Engineer: Which surface does the binder cover? The target is a DUF2969 domain-containing protein from Levilactobacillus, possibly a single domain of it, and the binder is a nanobody.

Target sequence: MSKREKSVQVTIDEQKLPDGQKASILKIGSDTIGTVTPVEDRFEAQLNDGDVYRVKSVDEGVELLLRDYHLHRG

Starting nanobody: EVQLLESGGGEVQPGGSLRLSCAASGFTFSNYVMSWYRQAPGKQREWVSTIFERGYTLYAESVKGRFTISRDNAKNTLYLQMSSLRAEDTAVYYCARLVLSPGFDLNLGDGAVWGQGTLVTVKP

Structure prediction before any mutation:
Amino acid sequence: MSKREKSVQVTIDEQKLPDGQKASILKIGSDTIGTVTPVEDRFEAQLNDGDVYRVKSVDEGVELLLRDYHLHRG
Amino acid sequence: EVQLLESGGGEVQPGGSLRLSCAASGFTFSNYVMSWYRQAPGKQREWVSTIFERGYTLYAESVKGRFTISRDNAKNTLYLQMSSLRAEDTAVYYCARLVLSPGFDLNLGDGAVWGQGTLVTVKP
């Protein structure tokens, strides 16, 4: 059986917010994992239906979301 | 200015091991997501592995279990420990500094700063 692996296809989509700012939408394959949203001079990372965490950058937010995603699955 | 300098490539027999290094300068290394990519002759550049600011790692399925990415923030150095090497691992390996932003695709590495590459040849 050929295994077609999409589990590491990590992408970041854009969502324009009502105030004109842009959120980063973390996706793995077709699954949306969470968002990193600019708030003043930093960012807030939020898992789907989860708590909001303050982070210093989109990179930090993405790492936090990925850690939780993989811990939840393993 | 940002510079990335890979080293550690060479020729190795199948089943062998190599450790690649990437010396970084011109930026605060510990604040960036870092990756290895590779390009075999005549092929598109392929994502290999990523290590995040606080140490979280991702691996392409083709290298999972055989390669280990790591970083030493005190030495501003990214590593790739390669083991159980196969002929299909032959490629130029590139160190990359990533910036994650809308439109980013890890497989492509758009917007990265790239090193010059180090050649790894696994004999048939």
């Amino acid at each position: 059986m050929s295994k077609r692996e999409k589990s590491v296809q990590v992408t970041i989509d854009e969502q324009k917010l009502p105030d004109g700012q842009k959120a980063s939408i973390l996706k793995i394959g077709s699954d949306t994992i969470g968002t990193v949203t600019p708030v003043e001079d930093r960012f807030e990372a939020q898992l789907n239906d989860g708590d909001v965490y303050r982070v210093k950058s989109v990179d930090e937010g993405v790492e936090l979301l990925l850690r939780d995603y993989h811990l939840h699955r393993g | 200015e940002v510079q990335l300098l890979e080293s550690g490539g060479g020729e190795v027999q199948p089943g062998g091991s190599l450790r690649l290094s990437c010396a970084a300068s011109g930026f605060t290394f510990s604040n960036y997501v870092m990756s290895w990519y590779r390009q075999a002759p005549g092929k598109q550049r392929e994502w290999v592995s990523t290590i995040f600011e606080r140490g979280y790692t991702l691996y392409a399925e083709s290298v999972k279990g055989r390669f280990t990415i790591s970083r030493d923030n005190a030495k501003n150095t990214l590593y790739l420990q390669m083991s159980s090497l196969r002929a299909e691992d032959t490629a130029v390996y590139y160190c990359a500094r990533l910036v994650l932003s809308p439109g980013f695709d890890l497989n492509l590495g758009d917007g990265a700063v790239w090193g010059q590459g180090t050649l790894v040849t696994v004999k048939p």

Analyst: It covers a strand and neighbouring helical surface, where acidic and hydrophobic side chains mix. The nanobody's CDR3 pairs with the strand at target Val10 and Ile12, while CDR2 lies against the helix bearing target Glu63, Leu66 and His70. Every structure and effect discussed here is a prediction, with no binding measurement behind it. Numbering runs sequentially along each chain and follows no antibody scheme.

Engineer: The first round is R54L, in CDR2. What happens?

Analyst: Computed binding stays about level. Binder Arg54 hydrogen-bonds through its backbone to target Glu63 and Arg67. Leucine keeps the Glu63 bond, drops the other and rests against target Glu60 and Glu63, while binder Phe52 loses touch with target Val62. These changes may offset one another, and the starting sequence remains the working design.

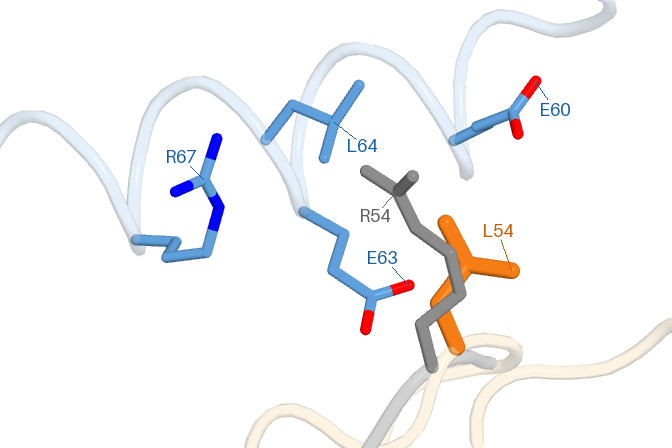
R54L near target Glu60, Glu63, Leu64 and Arg67, with the old side chain gray, the new one orange and target residues blue. Each close-up shows one of several predicted models, with close polar atoms joined by dashes; the text follows the consensus of the predictions, so the two can differ.

Engineer: What about E53A, next door?

Analyst: That is a predicted gain, and it joins the working design. Binder Glu53 only grazes target Glu60 and Glu63, and alanine just brushes Glu63. With no new contact, the likely benefit is the removal of a negative charge beside an acidic patch.

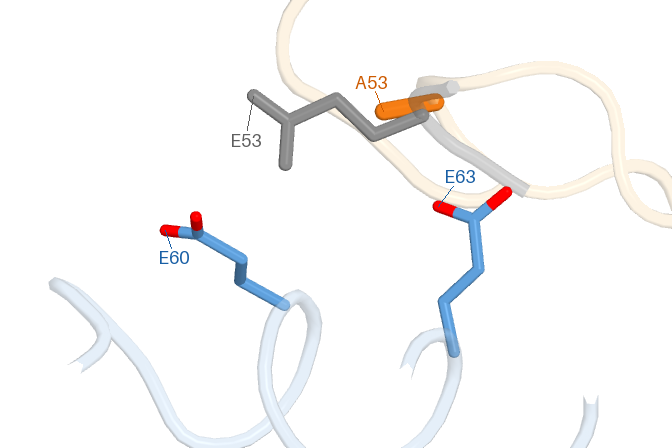
E53A beside target Glu60 and Glu63.

Engineer: How does N107Q, in CDR3, fare?

Analyst: Computed binding goes up, so the edit is kept. Binder Asn107 skims target Val8 and Gln9, whereas glutamine hydrogen-bonds to the Val8 backbone. Its extra methylene plausibly gives the amide the reach it needs. The binder's framework residue Glu61 also comes to lie against target Arg4 and Glu5, although binder Phe52 slips off target Val62.

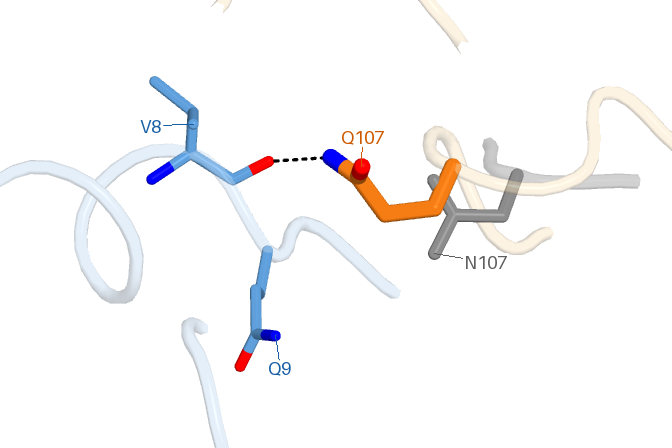
N107Q beside target Val8 and Gln9.

Engineer: And R54N/L106Q, which spans CDR2 and CDR3?

Analyst: The pair brings a large predicted loss and is dropped. In the working design, binder Arg54 now forms a salt bridge with target Glu60, and binder Leu106 both pairs with the backbone of target Val10 and nestles against that residue. The variant cannot be placed reliably. Losing the charge or putting a polar amide against valine could be responsible, but this round cannot separate them.

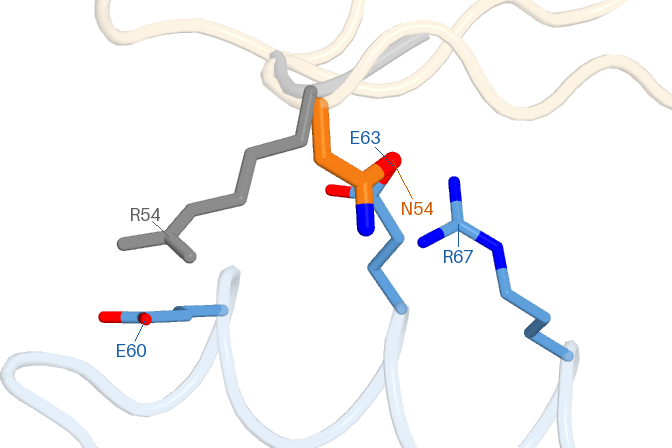
R54N overlaid on the earlier design's pose, with target Glu60, Glu63 and Arg67.

Engineer: What does D105N do in CDR3?

Analyst: It is expected to reduce affinity, so binder Asp105 stays. Both side chains lie against target Thr11. Elsewhere, binder Glu61 loses target Arg4, while binder Phe52 and Gln107 pick up target Val62 and Gln9, respectively. The charge may matter, but the contacts offer no clear explanation.

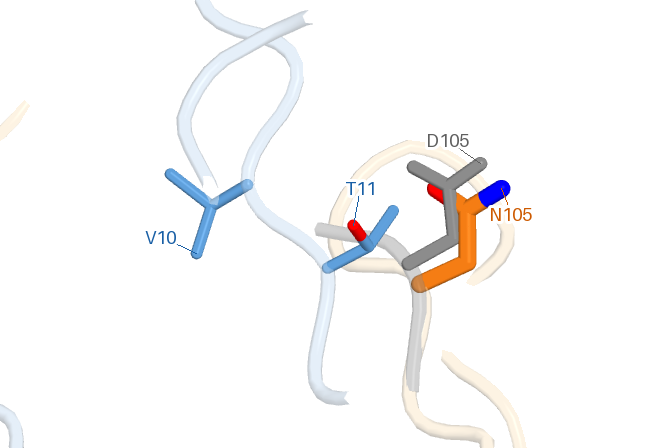
D105N beside target Val10 and Thr11.

Engineer: And S101V, in the same loop?

Analyst: It is predicted to be tolerated, without benefit, and is not adopted. Serine and valine both make only glancing contact with target Ile12, so the added hydrophobic surface seems to find little use.

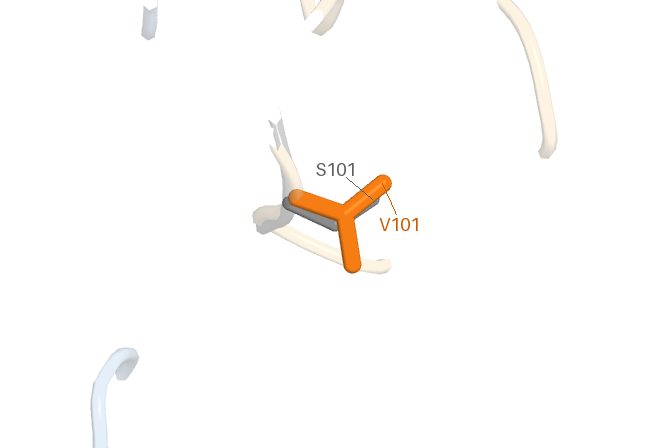
S101V, with no target residue close enough to be drawn.

Engineer: What if that position takes a charge, with S101R?

Analyst: Computed binding hardly moves, and serine stays. Arginine also just grazes target Ile12, which suggests that this side chain has room to extend into solvent.

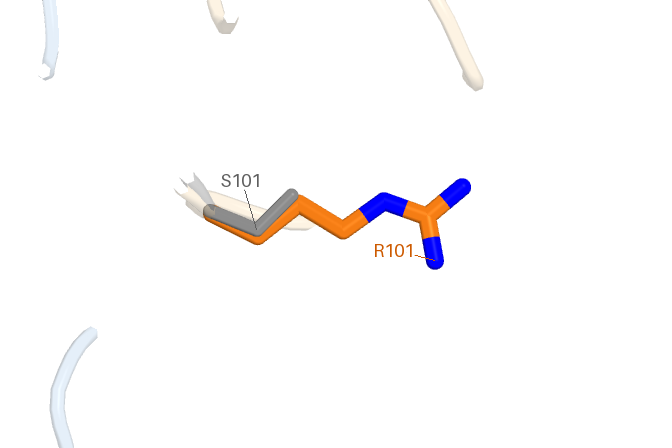
S101R, with no target residue near enough to show.

Engineer: How about F52H/F104L, replacing a phenylalanine in both CDR2 and CDR3?

Analyst: That variant is far less likely to bind, by the model, and is discarded. Binder Phe52 normally sits against target Glu63 and Leu66, while binder Phe104 covers target Ile12 and pairs with its backbone. No dependable bound arrangement emerges after the edits. Both reduce hydrophobic surface, a plausible cause, though neither can be blamed individually.

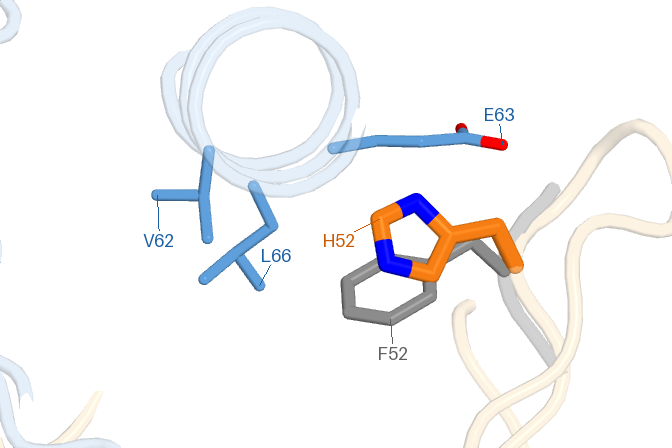
F52H overlaid on the earlier design's pose, with target Val62, Glu63 and Leu66.

Engineer: What comes of A53S/S101R, in those same loops?

Analyst: The combination is predicted to be neutral, leaving the working design unchanged. Binder Ser53 brushes target Glu63 as alanine does, and binder Arg101 stays at the fringe of target Ile12. Either small, uncharged side chain appears to suit position 53.

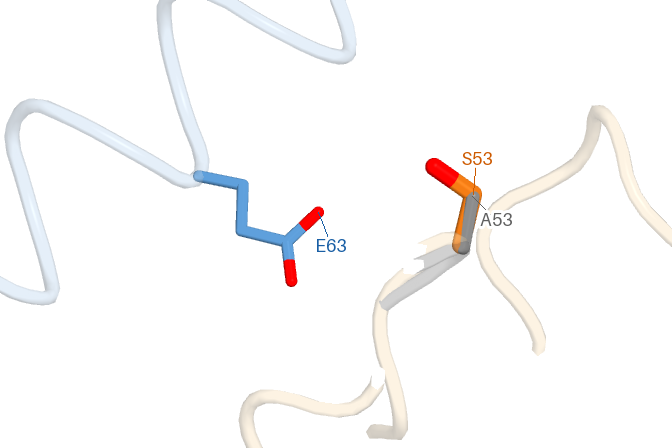
A53S beside target Glu63.

Engineer: And L58G, in CDR2?

Analyst: Computed binding goes down sharply, so leucine is retained. Binder Leu58 touches target Val8, Leu66 and His70 only lightly, and glycine holds no lasting contact. Binder Glu61 also loses target Arg4 and sits near the like charge of target Glu5. The leucine may fill space between these parts of the target, or glycine may loosen the local backbone. Light contact does not make a residue dispensable.

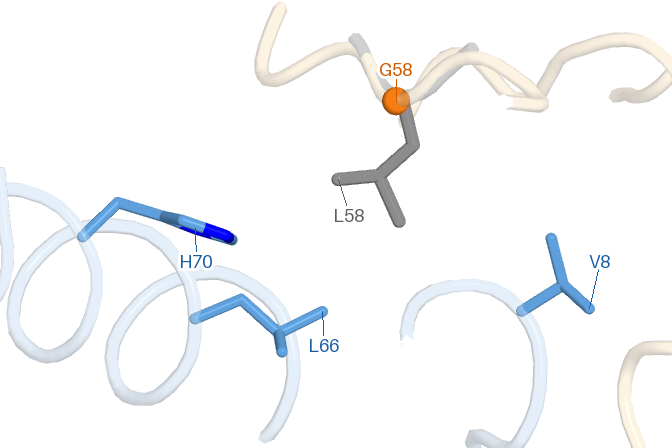
L58G near target Val8, Leu66 and His70.

Engineer: What is the result for F52R, also in CDR2?

Analyst: It is predicted to be severely damaging and is rejected. The phenyl ring rests on target Glu63 and Leu66, and with arginine the complex has no trustworthy placement. A positive charge might look attractive near glutamate, but this spot seems to need a nonpolar surface against the leucine and the glutamate's carbon chain.

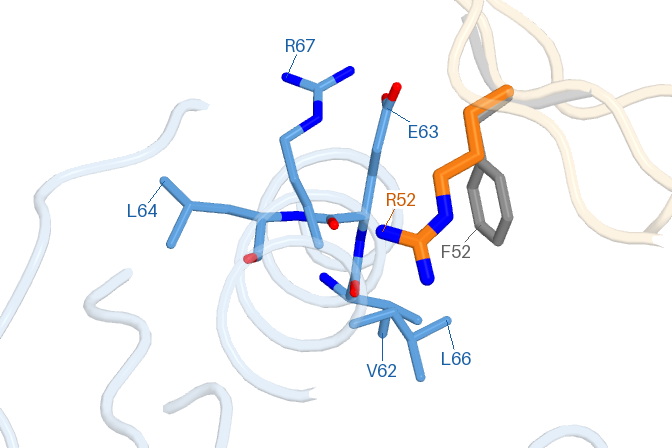
F52R overlaid on the earlier design's pose, with target Val62, Glu63, Leu64, Leu66 and Arg67.

Engineer: How does R54K compare with the working design?

Analyst: Expected affinity is about the same, and arginine stays. Binder Lys54 reproduces the salt bridge to target Glu60, the packing against Glu60 and Glu63, and the backbone hydrogen bond to Glu63. The two long, positive side chains look interchangeable here.

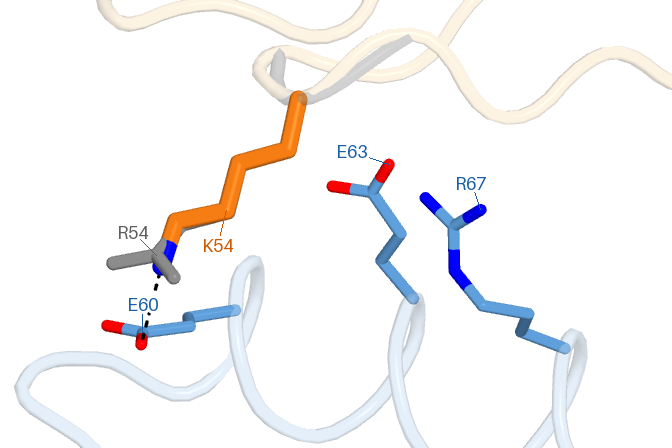
R54K beside target Glu60, Glu63 and Arg67.

Engineer: What about N31S, over in CDR1?

Analyst: No real change is predicted, so it is not carried forward. Binder Asn31 has no persistent target contact, and serine only just reaches target Asp59, as suits a position at the rim.

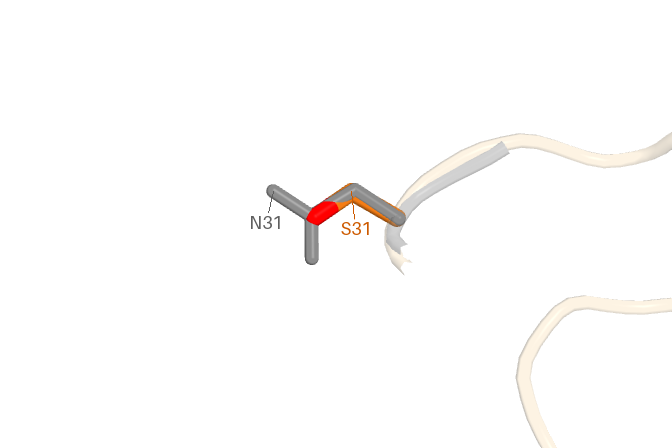
N31S, with no target residue within drawing distance.

Engineer: Back in CDR3, what does D105E do?

Analyst: It gives a predicted loss and is set aside. Glutamate lies against target Thr11 as aspartate does, while binder Glu61 loses target Glu5 and binder Phe52 gains target Val62. Asparagine keeps the size and glutamate the charge, yet both fall short. The position may need both properties, though the contacts do not show why.

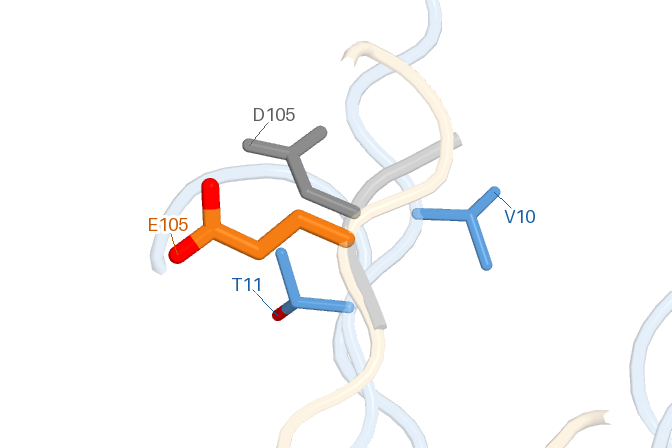
D105E beside target Val10 and Thr11.

Engineer: And F52Y/R54K, together in CDR2?

Analyst: They are expected to reduce affinity greatly, and neither is kept. Binder Phe52 and Arg54 ordinarily meet the target helix at Glu60, Glu63 and Leu66, but this variant finds no convincing fit. Since R54K alone is tolerated, suspicion falls on tyrosine, whose hydroxyl may be too bulky or too polar for the site.

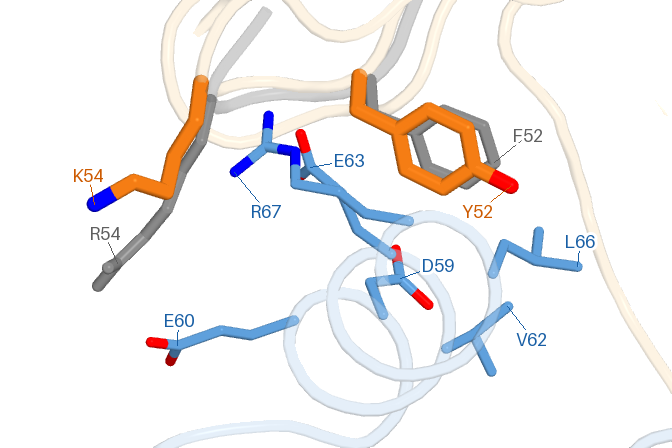
F52Y/R54K overlaid on the earlier design's pose, with target Asp59, Glu60, Val62, Glu63, Leu66 and Arg67.

Engineer: What happens with R54L/G103V, across CDR2 and CDR3?

Analyst: The pair is predicted to be advantageous, and both edits enter the working design. Binder Leu54 gives up the salt bridge but still lies against target Glu60 and Glu63 and keeps its backbone bond to Glu63. Binder Val103 loses glycine's backbone pairing with target Ile12 and only skims Ile12, Asp13 and Glu14.

Around them, the backbone of binder Ala53 gains a hydrogen bond to target Glu63, binder Ser101 meets target Val58, and binder Leu100 leaves target Ile12. Valine may restrict the loop and shift how it sits. R54L alone is neutral in the first round, which hints at a role for G103V, but that comparison uses a different background, so the credit stays with the pair.

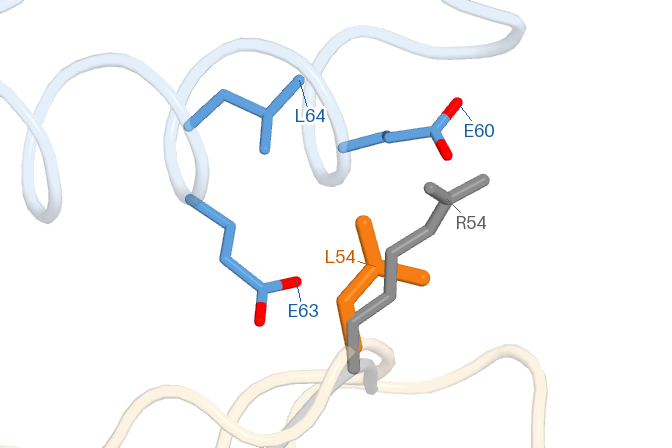
R54L beside target Glu60, Glu63 and Leu64.

Engineer: How does P102H/Q107T, within CDR3, turn out?

Analyst: Computed binding falls steeply, and the pair is dropped. Binder Pro102 rests on target Glu14, whereas histidine merely brushes target Ile12. Binder Thr107 grazes target Val8 without glutamine's hydrogen bond, and binder Glu61 loses target Arg4 and Glu5. Threonine is probably too short, and removing proline may relax the loop, but their shares are unknown.

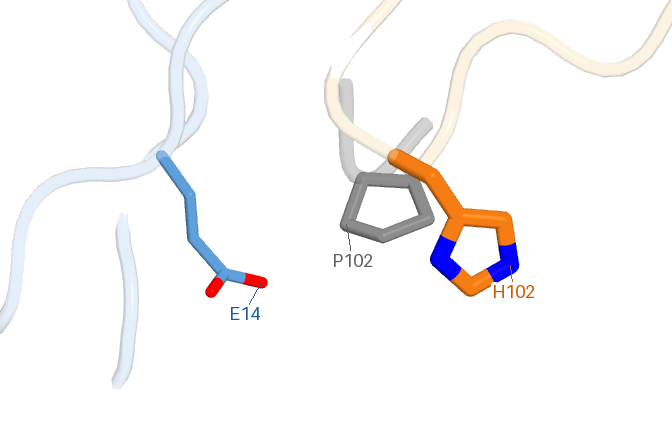
P102H beside target Glu14.

Engineer: And L100N, in the same loop?

Analyst: The predicted loss is large, so leucine stays. Binder Leu100 sits against target Asp59 and Val62, with a hydrogen bond from its backbone to Asp59. With asparagine, the model cannot settle on a bound position. A shorter, polar side chain is probably a poor partner for the target's valine.

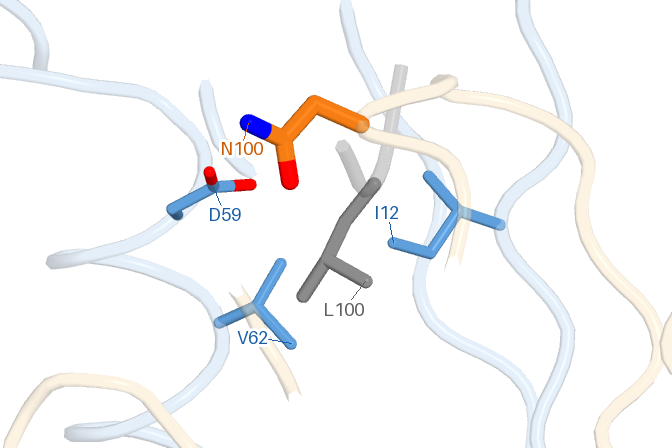
L100N overlaid on the earlier design's pose, with target Ile12, Asp59 and Val62.

Engineer: Which design is best overall?

Analyst: The one carrying E53A/R54L/G103V/N107Q. By the model, it is far more likely to bind than the starting nanobody, and its interface is predicted with confidence.

Final nanobody: EVQLLESGGGEVQPGGSLRLSCAASGFTFSNYVMSWYRQAPGKQREWVSTIFALGYTLYAESVKGRFTISRDNAKNTLYLQMSSLRAEDTAVYYCARLVLSPVFDLQLGDGAVWGQGTLVTVKP

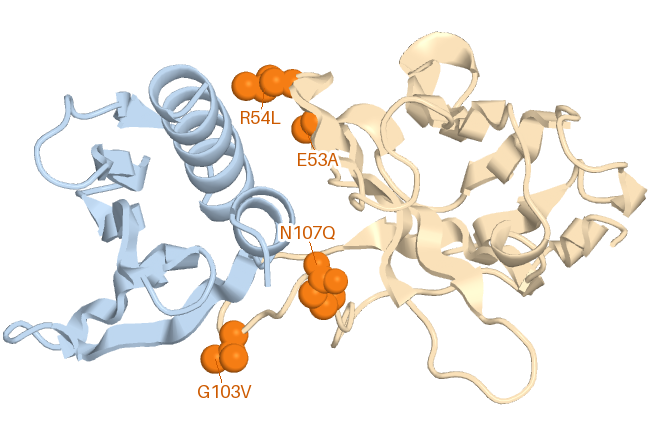
The whole final complex, with the target pale blue, the binder pale orange and side chains that differ from the start as orange spheres.

Engineer: So what does this target want from a binder?

Analyst: Along the helix, the predictions favor nonpolar packing: binder Phe52 against target Glu63 and Leu66, and binder Leu100 against target Asp59 and Val62. The backbone of binder residues 53 to 56 hydrogen-bonds to target Glu63, and binder Tyr56, never edited, also bonds to target His70. Binder position 53 does best small and uncharged, and position 58 favors leucine over glycine.

Along the strand, they favor backbone pairing backed by hydrophobic side chains, with binder Phe104 on target Ile12 and binder Leu106 on target Val10, though neither is edited alone. Of the residues tried, the binder does best with aspartate at 105, a glutamine at 107 that reaches the target's Val8 backbone, and Leu54 together with Val103. Binder positions 31 and 101 look permissive.

The predictions argue against an acidic side chain beside target Glu60 and Glu63, and against polar or charged replacements for binder Phe52 and Leu100. Even on this acidic surface, they favor a close hydrophobic fit and backbone hydrogen bonds, and the salt bridge to target Glu60 appears dispensable.